# A nanobody against a putative HD phosphohydrolase from Cocleimonas

A phenylalanine on a loop between helices marks this site on the target, a putative HD phosphohydrolase from Cocleimonas. Polar and acidic residues lie close by. Every structure and change in binding described here was computed, and none was measured.

Target sequence: MRKISELQAFYTPDNQNKYNEALSQLQHAVQVAKLAEQNFATDAQIAACLLHDIGHLIFDTDLTLEDRDDVHEVHGAIILSQFFGPEVFQPVRYHVEAKRYLCTIDSHYYNDLSPTSKQSLKLQGGRYQNTQQIKAFENKPYFKEAVQLSRFDDCGKTSENSNADFDHYLPLLNSLHAYAS

Starting nanobody: QVQLVESGGGLVQPGGSLRLSCAASGFTISNYRMAWFRQAPGKEREGVSWLRGRLDRTTYVDSVKDRFTISRHNANNTVYLQMNMLKPEDTAIYYCAAVEENTQVINIEDLAYWGQGTQVTVSS

Computed backbone of the complex, before any changes:
């Protein structure tokens, strides 16, 4: 069984060139996890919020990112499935699709996205085109959790100054990891 | 048969302190996430603090951080909110609420049990 310290290591790389990106991702991760905590989320949902962007911290493939969705939510969910059950990795897996869903059903949500976020949405497939696509997403397991994660992700500002502290979440992560079977 | 009863509210001067109690019956608080909410006149009910049944993890809204402390006493099946350095903005009805540890809360309506509330008034 893999150790939680292996997850923590993604946020503390040895390479100085990657240190600043990892620090920025940790700051965002903690802000999103704090939003989940402040909204009475389960431990699993807090972990999903904390770790949702871990796929950005794995090594690049041969693919360029200029014209492509990096599918970080898929890669992150695969990593997380080695440590946790579906209550953690499924909201992570679908949080990008949840953003597409929110942009489709809520025009205020879409209009409030930053230009960078709108460009990312476009690369990820854009808004859904019909009611059948909307209903298909609404029927996925952990649909509500994925939507909540996507909302917190937008509220969690990576540029805000915060004291990022992964160690704060270690007891929660260890408890979830011991339970997973 | 499940009941949450708040007490300890009252009138206090700015800078003062109060300790709210929430006595639970019909369930054991150690298996629940316990929370305090408040509702000021003309405003929506907002979360203030909660305590998890596992790990005794506490969380606070930023406006009360470092002034309020949530705690529990399992033998009495009671949750407390120690409120220090009270401000007129803290004037509200304070409610105790509970939800099972693993039940997801998306909206306030997902909370399983609520008390009737206790008034806190901080006079300016």

Numbering is sequential along each chain rather than by an antibody convention, and residues belong to the binder unless assigned to the target. Initially, Ala35, Phe37, Trp50 and Val105 surrounded target Phe40, while arginines in CDR2 paired with target Glu37 and Asp43. Each candidate was made from the best design so far, called the parent.

## 1. Arg54Met/Val105Met

Binding was examined for Arg54Met/Val105Met, and the prediction was a large loss relative to the parent. Arg54 in CDR2 had formed a salt bridge with target Asp43, and Val105 in CDR3 had rested against target Phe40. Methionine lacks both arginine's charge and valine's compact shape, but the candidate could not be placed reliably, leaving the cause unresolved.

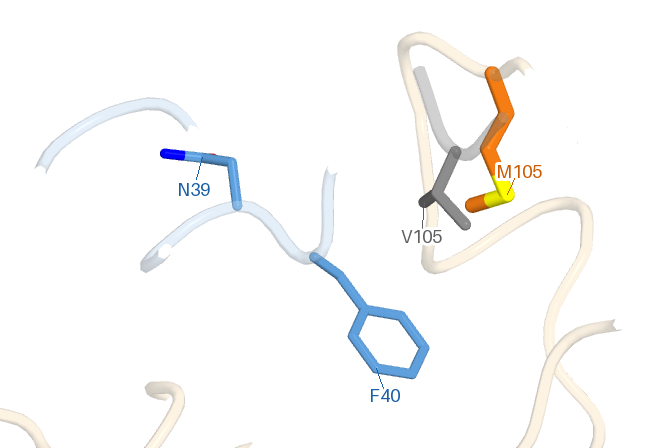
Val105Met near target Asn39 and Phe40, with the old side chain gray, the new one orange and target residues blue. In every panel, a dashed line is a polar contact in that particular model; the text follows the consensus of the predictions, so the two can differ.

## 2. Arg57Leu

Judged against the parent, Arg57Leu had a predicted hold neither firmer nor looser. This CDR2 arginine had made a salt bridge with target Glu37 and hydrogen-bonded to target His168. Leucine instead lay against target His168 and Leu172, so nonpolar contact may have offset the lost polar bonds. The parent was retained.

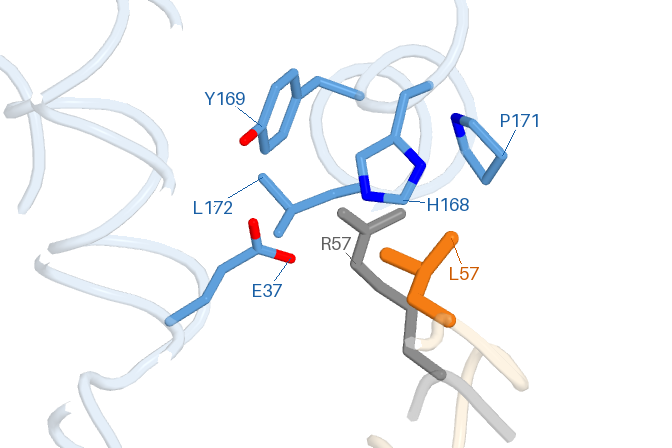
Arg57Leu with target Glu37, His168 and Leu172.

## 3. Arg54Lys/Glu101His

The Arg54Lys/Glu101His candidate was expected to bind less avidly than the parent. Histidine removed a negative charge in CDR3 near target Asp43, but neither new residue kept a stable contact. Arg54's salt bridge vanished, as did Arg57's bridge to target Glu37 and Arg52's hydrogen bond to target Ala41. These losses perhaps outweighed any relief of repulsion.

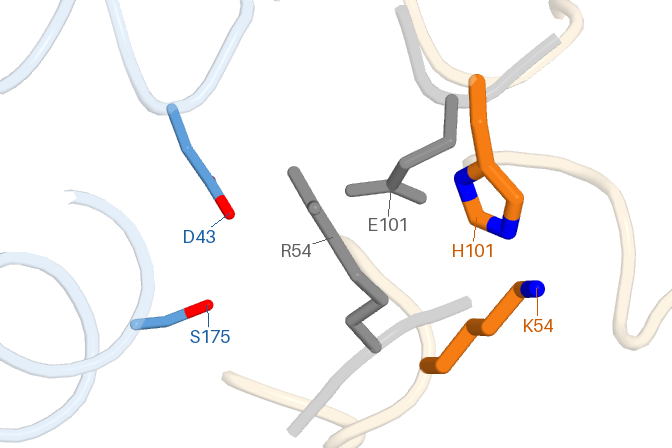
Arg54Lys/Glu101His with target Asp43 and Ser175.

## 4. Gln104Phe

The computed outcome for Gln104Phe, compared with the parent, was a wash. In CDR3, a hydrogen bond to target Thr42 gave way to a ring lying against target Lys144, Glu145 and Gln148, whose side chains offer nonpolar stems. Arg54's salt bridge disappeared too, suggesting it was expendable. The starting design remained the parent.

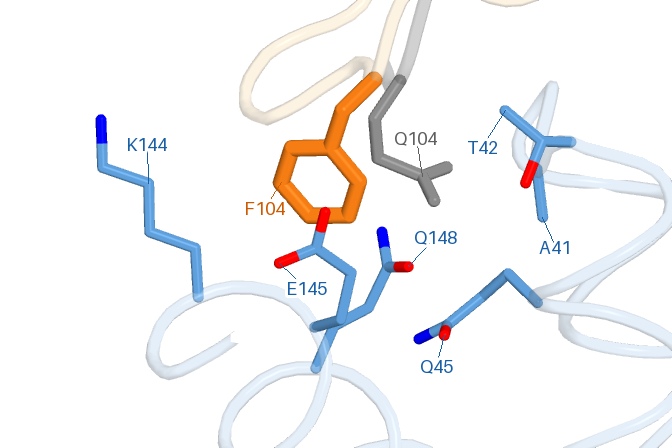
Gln104Phe with target Thr42, Lys144, Glu145 and Gln148.

## 5. Asn102Lys/Gln104Phe/Asn107Ser/Ala112Pro

With the CDR3 swaps Asn102Lys/Gln104Phe/Asn107Ser/Ala112Pro, the binder was predicted to grip better, and it became the parent. Phe104 settled as before, Lys102 and Ser107 only brushed the target, and Pro112 had no lasting contact. Arg57 took over the pairing with target Asp43 from Arg54, which hydrogen-bonded to target Tyr179. Since Phe104 alone had been neutral, its companions probably mattered, perhaps by shaping the loop.

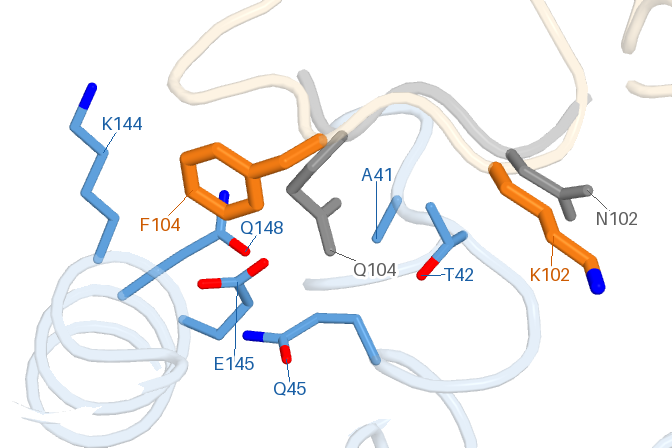
Gln104Phe and Asn102Lys with target Thr42, Lys144, Glu145 and Gln148.

## 6. Arg52Tyr/Ala97Tyr/Ser107Asp/Leu111Phe

After Arg52Tyr/Ala97Tyr/Ser107Asp/Leu111Phe, the complex was predicted to form far less readily. Arg52 in CDR2 had bound target Asp43 and the backbone of target Ala41; tyrosine turned to target Glu37 and Ile46. In CDR3, Tyr97 reached target Phe40, but positions 107 and 111 lost touch with the target. The missing salt bridge was one plausible cause, and the parent stood.

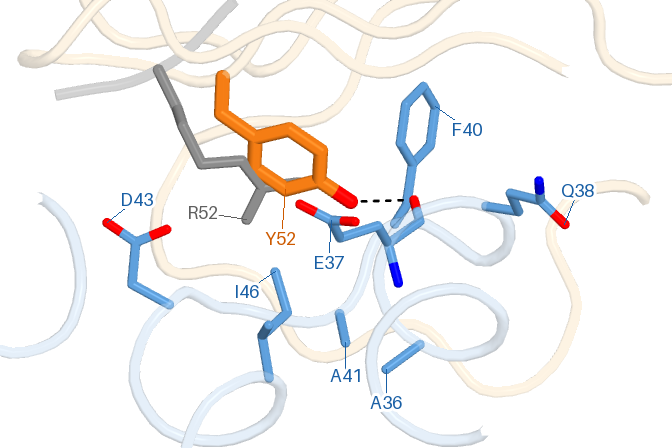
Arg52Tyr with target Glu37, Ala41, Asp43 and Ile46.

## 7. Ile106Glu

For Ile106Glu, the modelled result was a gain in binding, and this candidate became the parent. The CDR3 residue kept its backbone hydrogen bond to target Gln148 and added one to target Asn39, as did neighboring Val105. Because the new bonds used the main chain, glutamate may have helped by letting the loop sit differently.

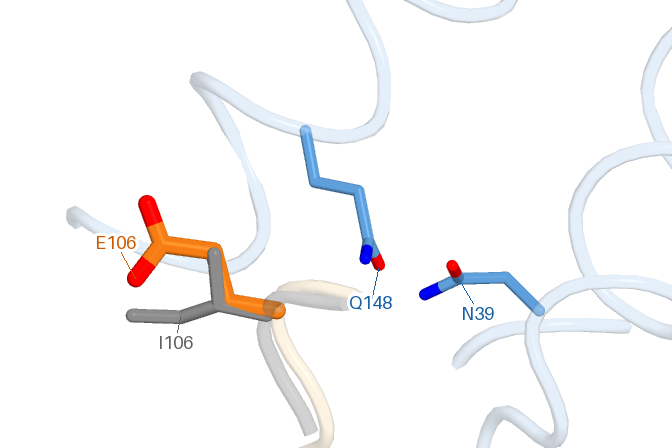
Ile106Glu with target Asn39 and Gln148.

## 8. Arg33Gly/Ala35Ser/Trp50Pro/Ile108Thr

The predicted hold of Arg33Gly/Ala35Ser/Trp50Pro/Ile108Thr was far looser than the parent's, with no dependable binding position. Arg33 and Ala35 in CDR1 and Trp50 in CDR2 had enclosed target Phe40, while Ile108 in CDR3 had covered target Asn39. Smaller or more polar residues probably dismantled this enclosure, and proline may also have distorted its strand.

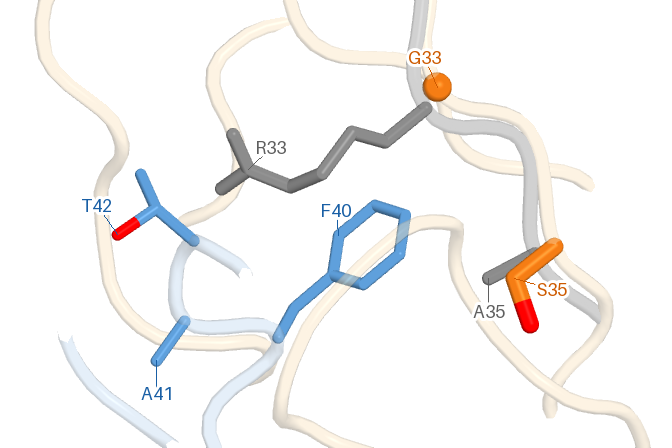
Arg33Gly and Ala35Ser, laid onto the parent's pose, with target Phe40, Ala41 and Thr42.

## 9. Arg33Phe/Trp50Ile

Arg33Phe/Trp50Ile was expected to bind much less avidly than the parent. Phe33 still met target Thr42 but lost arginine's contact with target Phe40, including a hydrogen bond to its backbone that a phenyl ring cannot donate. Ile50 touched target Phe40 but no longer target Glu37, and Arg52's salt bridge broke. Hydrophobicity alone seemed insufficient here.

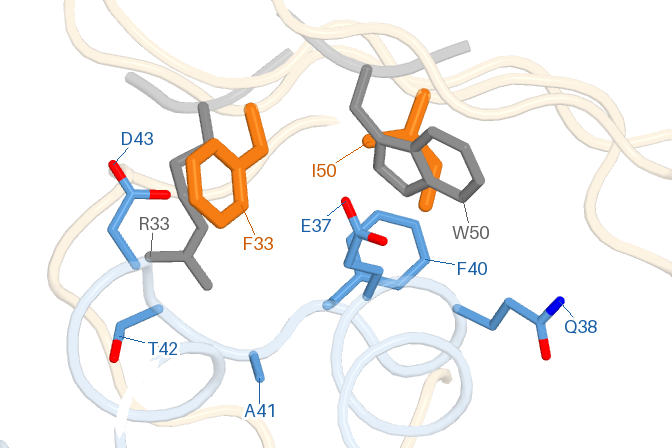
Arg33Phe/Trp50Ile with target Glu37, Phe40 and Thr42.

## 10. Leu55Val/Glu101Gln

For Leu55Val/Glu101Gln, the predicted outcome was a gain, making this the new parent. Position 55 in CDR2 had no persistent contact before or after, and position 101 still only grazed target Thr42. Elsewhere, Gly47 and Trp50 engaged target Gln38, and Thr59 hydrogen-bonded to target Glu37. Removing a charge near an acidic surface may have helped, though the swapped residues' own contacts did not explain the gain.

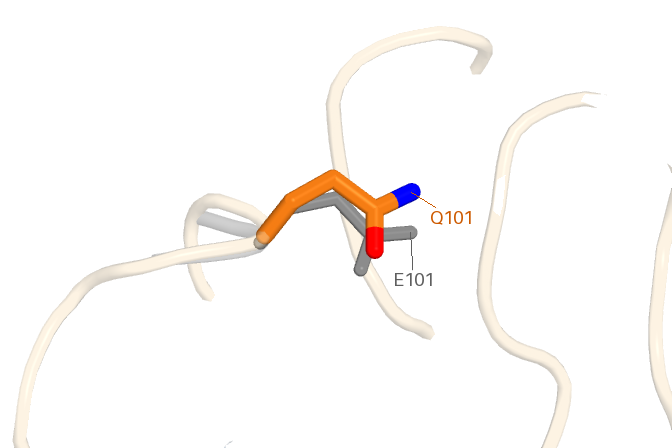
Glu101Gln, with no target residue near enough to be drawn.

## 11. Phe104Tyr

With Phe104Tyr, the modelled grip was about the same, and the parent kept its phenylalanine. Both rings rested on target Lys144, Glu145 and Gln148. The added hydroxyl made no new bond to the target, consistent with a patch that accepted either ring.

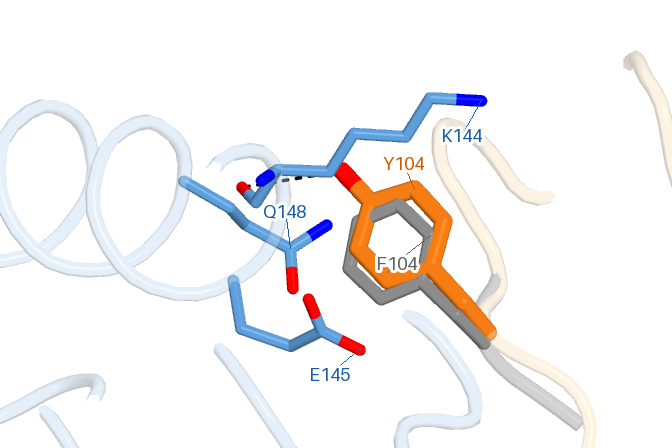
Phe104Tyr with target Lys144, Glu145 and Gln148.

## 12. Arg52Ser/Val99Ile

With Arg52Ser/Val99Ile, the complex was expected to form less readily than the parent's. Short, neutral Ser52 scarcely reached target Asp43, forfeiting the salt bridge and the hydrogen bond to target Ala41. Ile99 in CDR3 preserved contact with target Phe40, but framework Phe37 lost it. Either the missing arginine or crowding by isoleucine could have contributed.

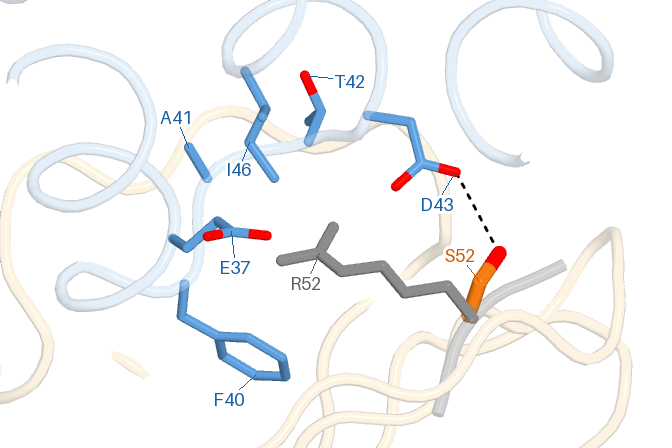
Arg52Ser with target Ala41 and Asp43.

## 13. Ile108Glu

Ile108Glu produced a large predicted loss of binding relative to the parent. Isoleucine had sat against target Asn39, whereas glutamate only skimmed target Gln38, Asn39 and Phe40. Contacts from Phe37, Gly47 and Trp50 also fell away. A carboxylate, costly to strip of water, probably suited this edge of the enclosure poorly.

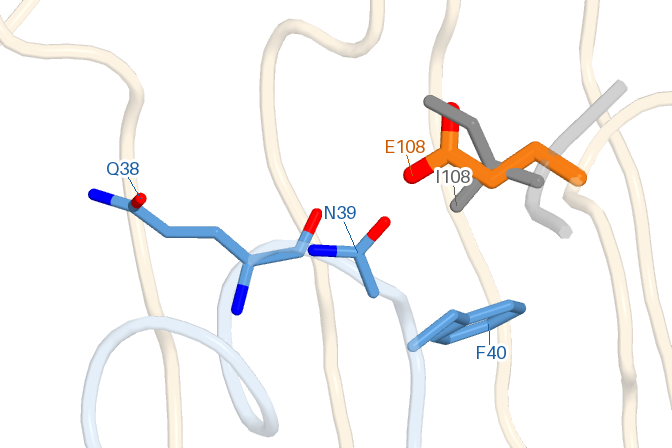
Ile108Glu with target Gln38, Asn39 and Phe40.

## 14. Ala35Tyr/Arg52Ala/Ala98Thr/Ser107Thr

Against the parent, Ala35Tyr/Arg52Ala/Ala98Thr/Ser107Thr had a looser computed hold. Ala52 surrendered the arginine's bonds, and the CDR3 threonines made little or no contact. Tyr35 still met target Phe40, but the binder shifted and Arg33 no longer lay against target Phe40 or Thr42. The bulkier ring may have forced that movement.

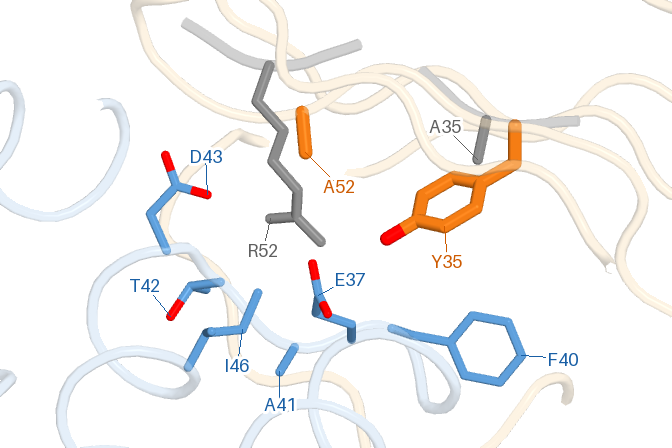
Arg52Ala and Ala35Tyr with target Phe40, Ala41 and Asp43.

## 15. Arg33Met/Thr59Ile/Ala98Asn/Gln101Arg

Arg33Met/Thr59Ile/Ala98Asn/Gln101Arg was predicted to bind far less avidly than the parent, and no trustworthy arrangement emerged. Methionine could not reproduce Arg33's hydrogen bond to target Phe40, nor isoleucine that from Thr59 in CDR2 to target Glu37. Positions 98 and 101 had been only marginal contacts, but blame could not be apportioned.

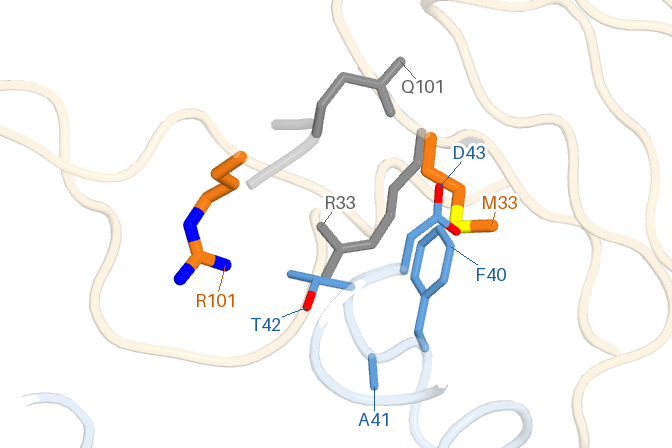
Arg33Met and Gln101Arg, laid onto the parent's pose, with target Phe40, Thr42 and Asp43.

## The best design and what the target wants

Candidate 10 was best overall, with a confidently modelled interface and far better predicted binding than the start. It carried Leu55Val/Glu101Gln/Asn102Lys/Gln104Phe/Ile106Glu/Asn107Ser/Ala112Pro.

Final sequence: QVQLVESGGGLVQPGGSLRLSCAASGFTISNYRMAWFRQAPGKEREGVSWLRGRVDRTTYVDSVKDRFTISRHNANNTVYLQMNMLKPEDTAIYYCAAVEQKTFVESIEDLPYWGQGTQVTVSS

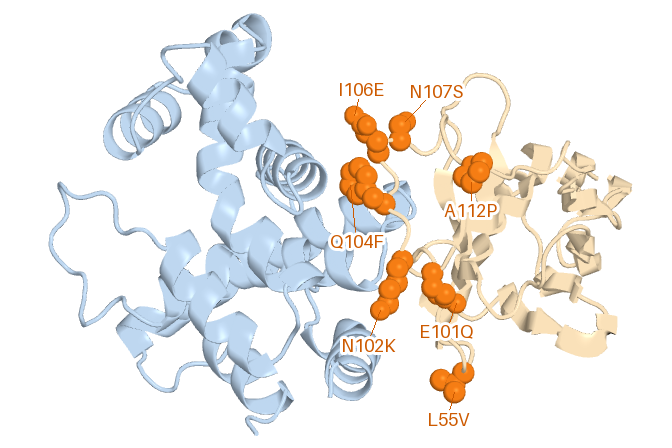
The whole final complex, with the target pale blue, the binder pale orange and side chains differing from the start as orange spheres.

The predictions favored enclosing target Phe40 with small Ala35, aromatic Phe37 and Trp50, and aliphatic Val99 and Leu111. They also favored arginine at positions 33 and 52, bonding to the target loop's backbone and, from 52, to target Asp43. Every candidate replacing either fared worse, though always with other swaps present.

Around this core, the preferred design had Thr59 bonding to target Glu37, and the backbones of Val105 and Glu106 bonding to target Asn39 and Gln148. Position 104 accepted phenylalanine or tyrosine, and 57 tolerated leucine in the starting design. The predictions argued against stripping or crowding the enclosure, and most directly against replacing nonpolar Ile108 with an acid, even though glutamate was favored nearby at 106.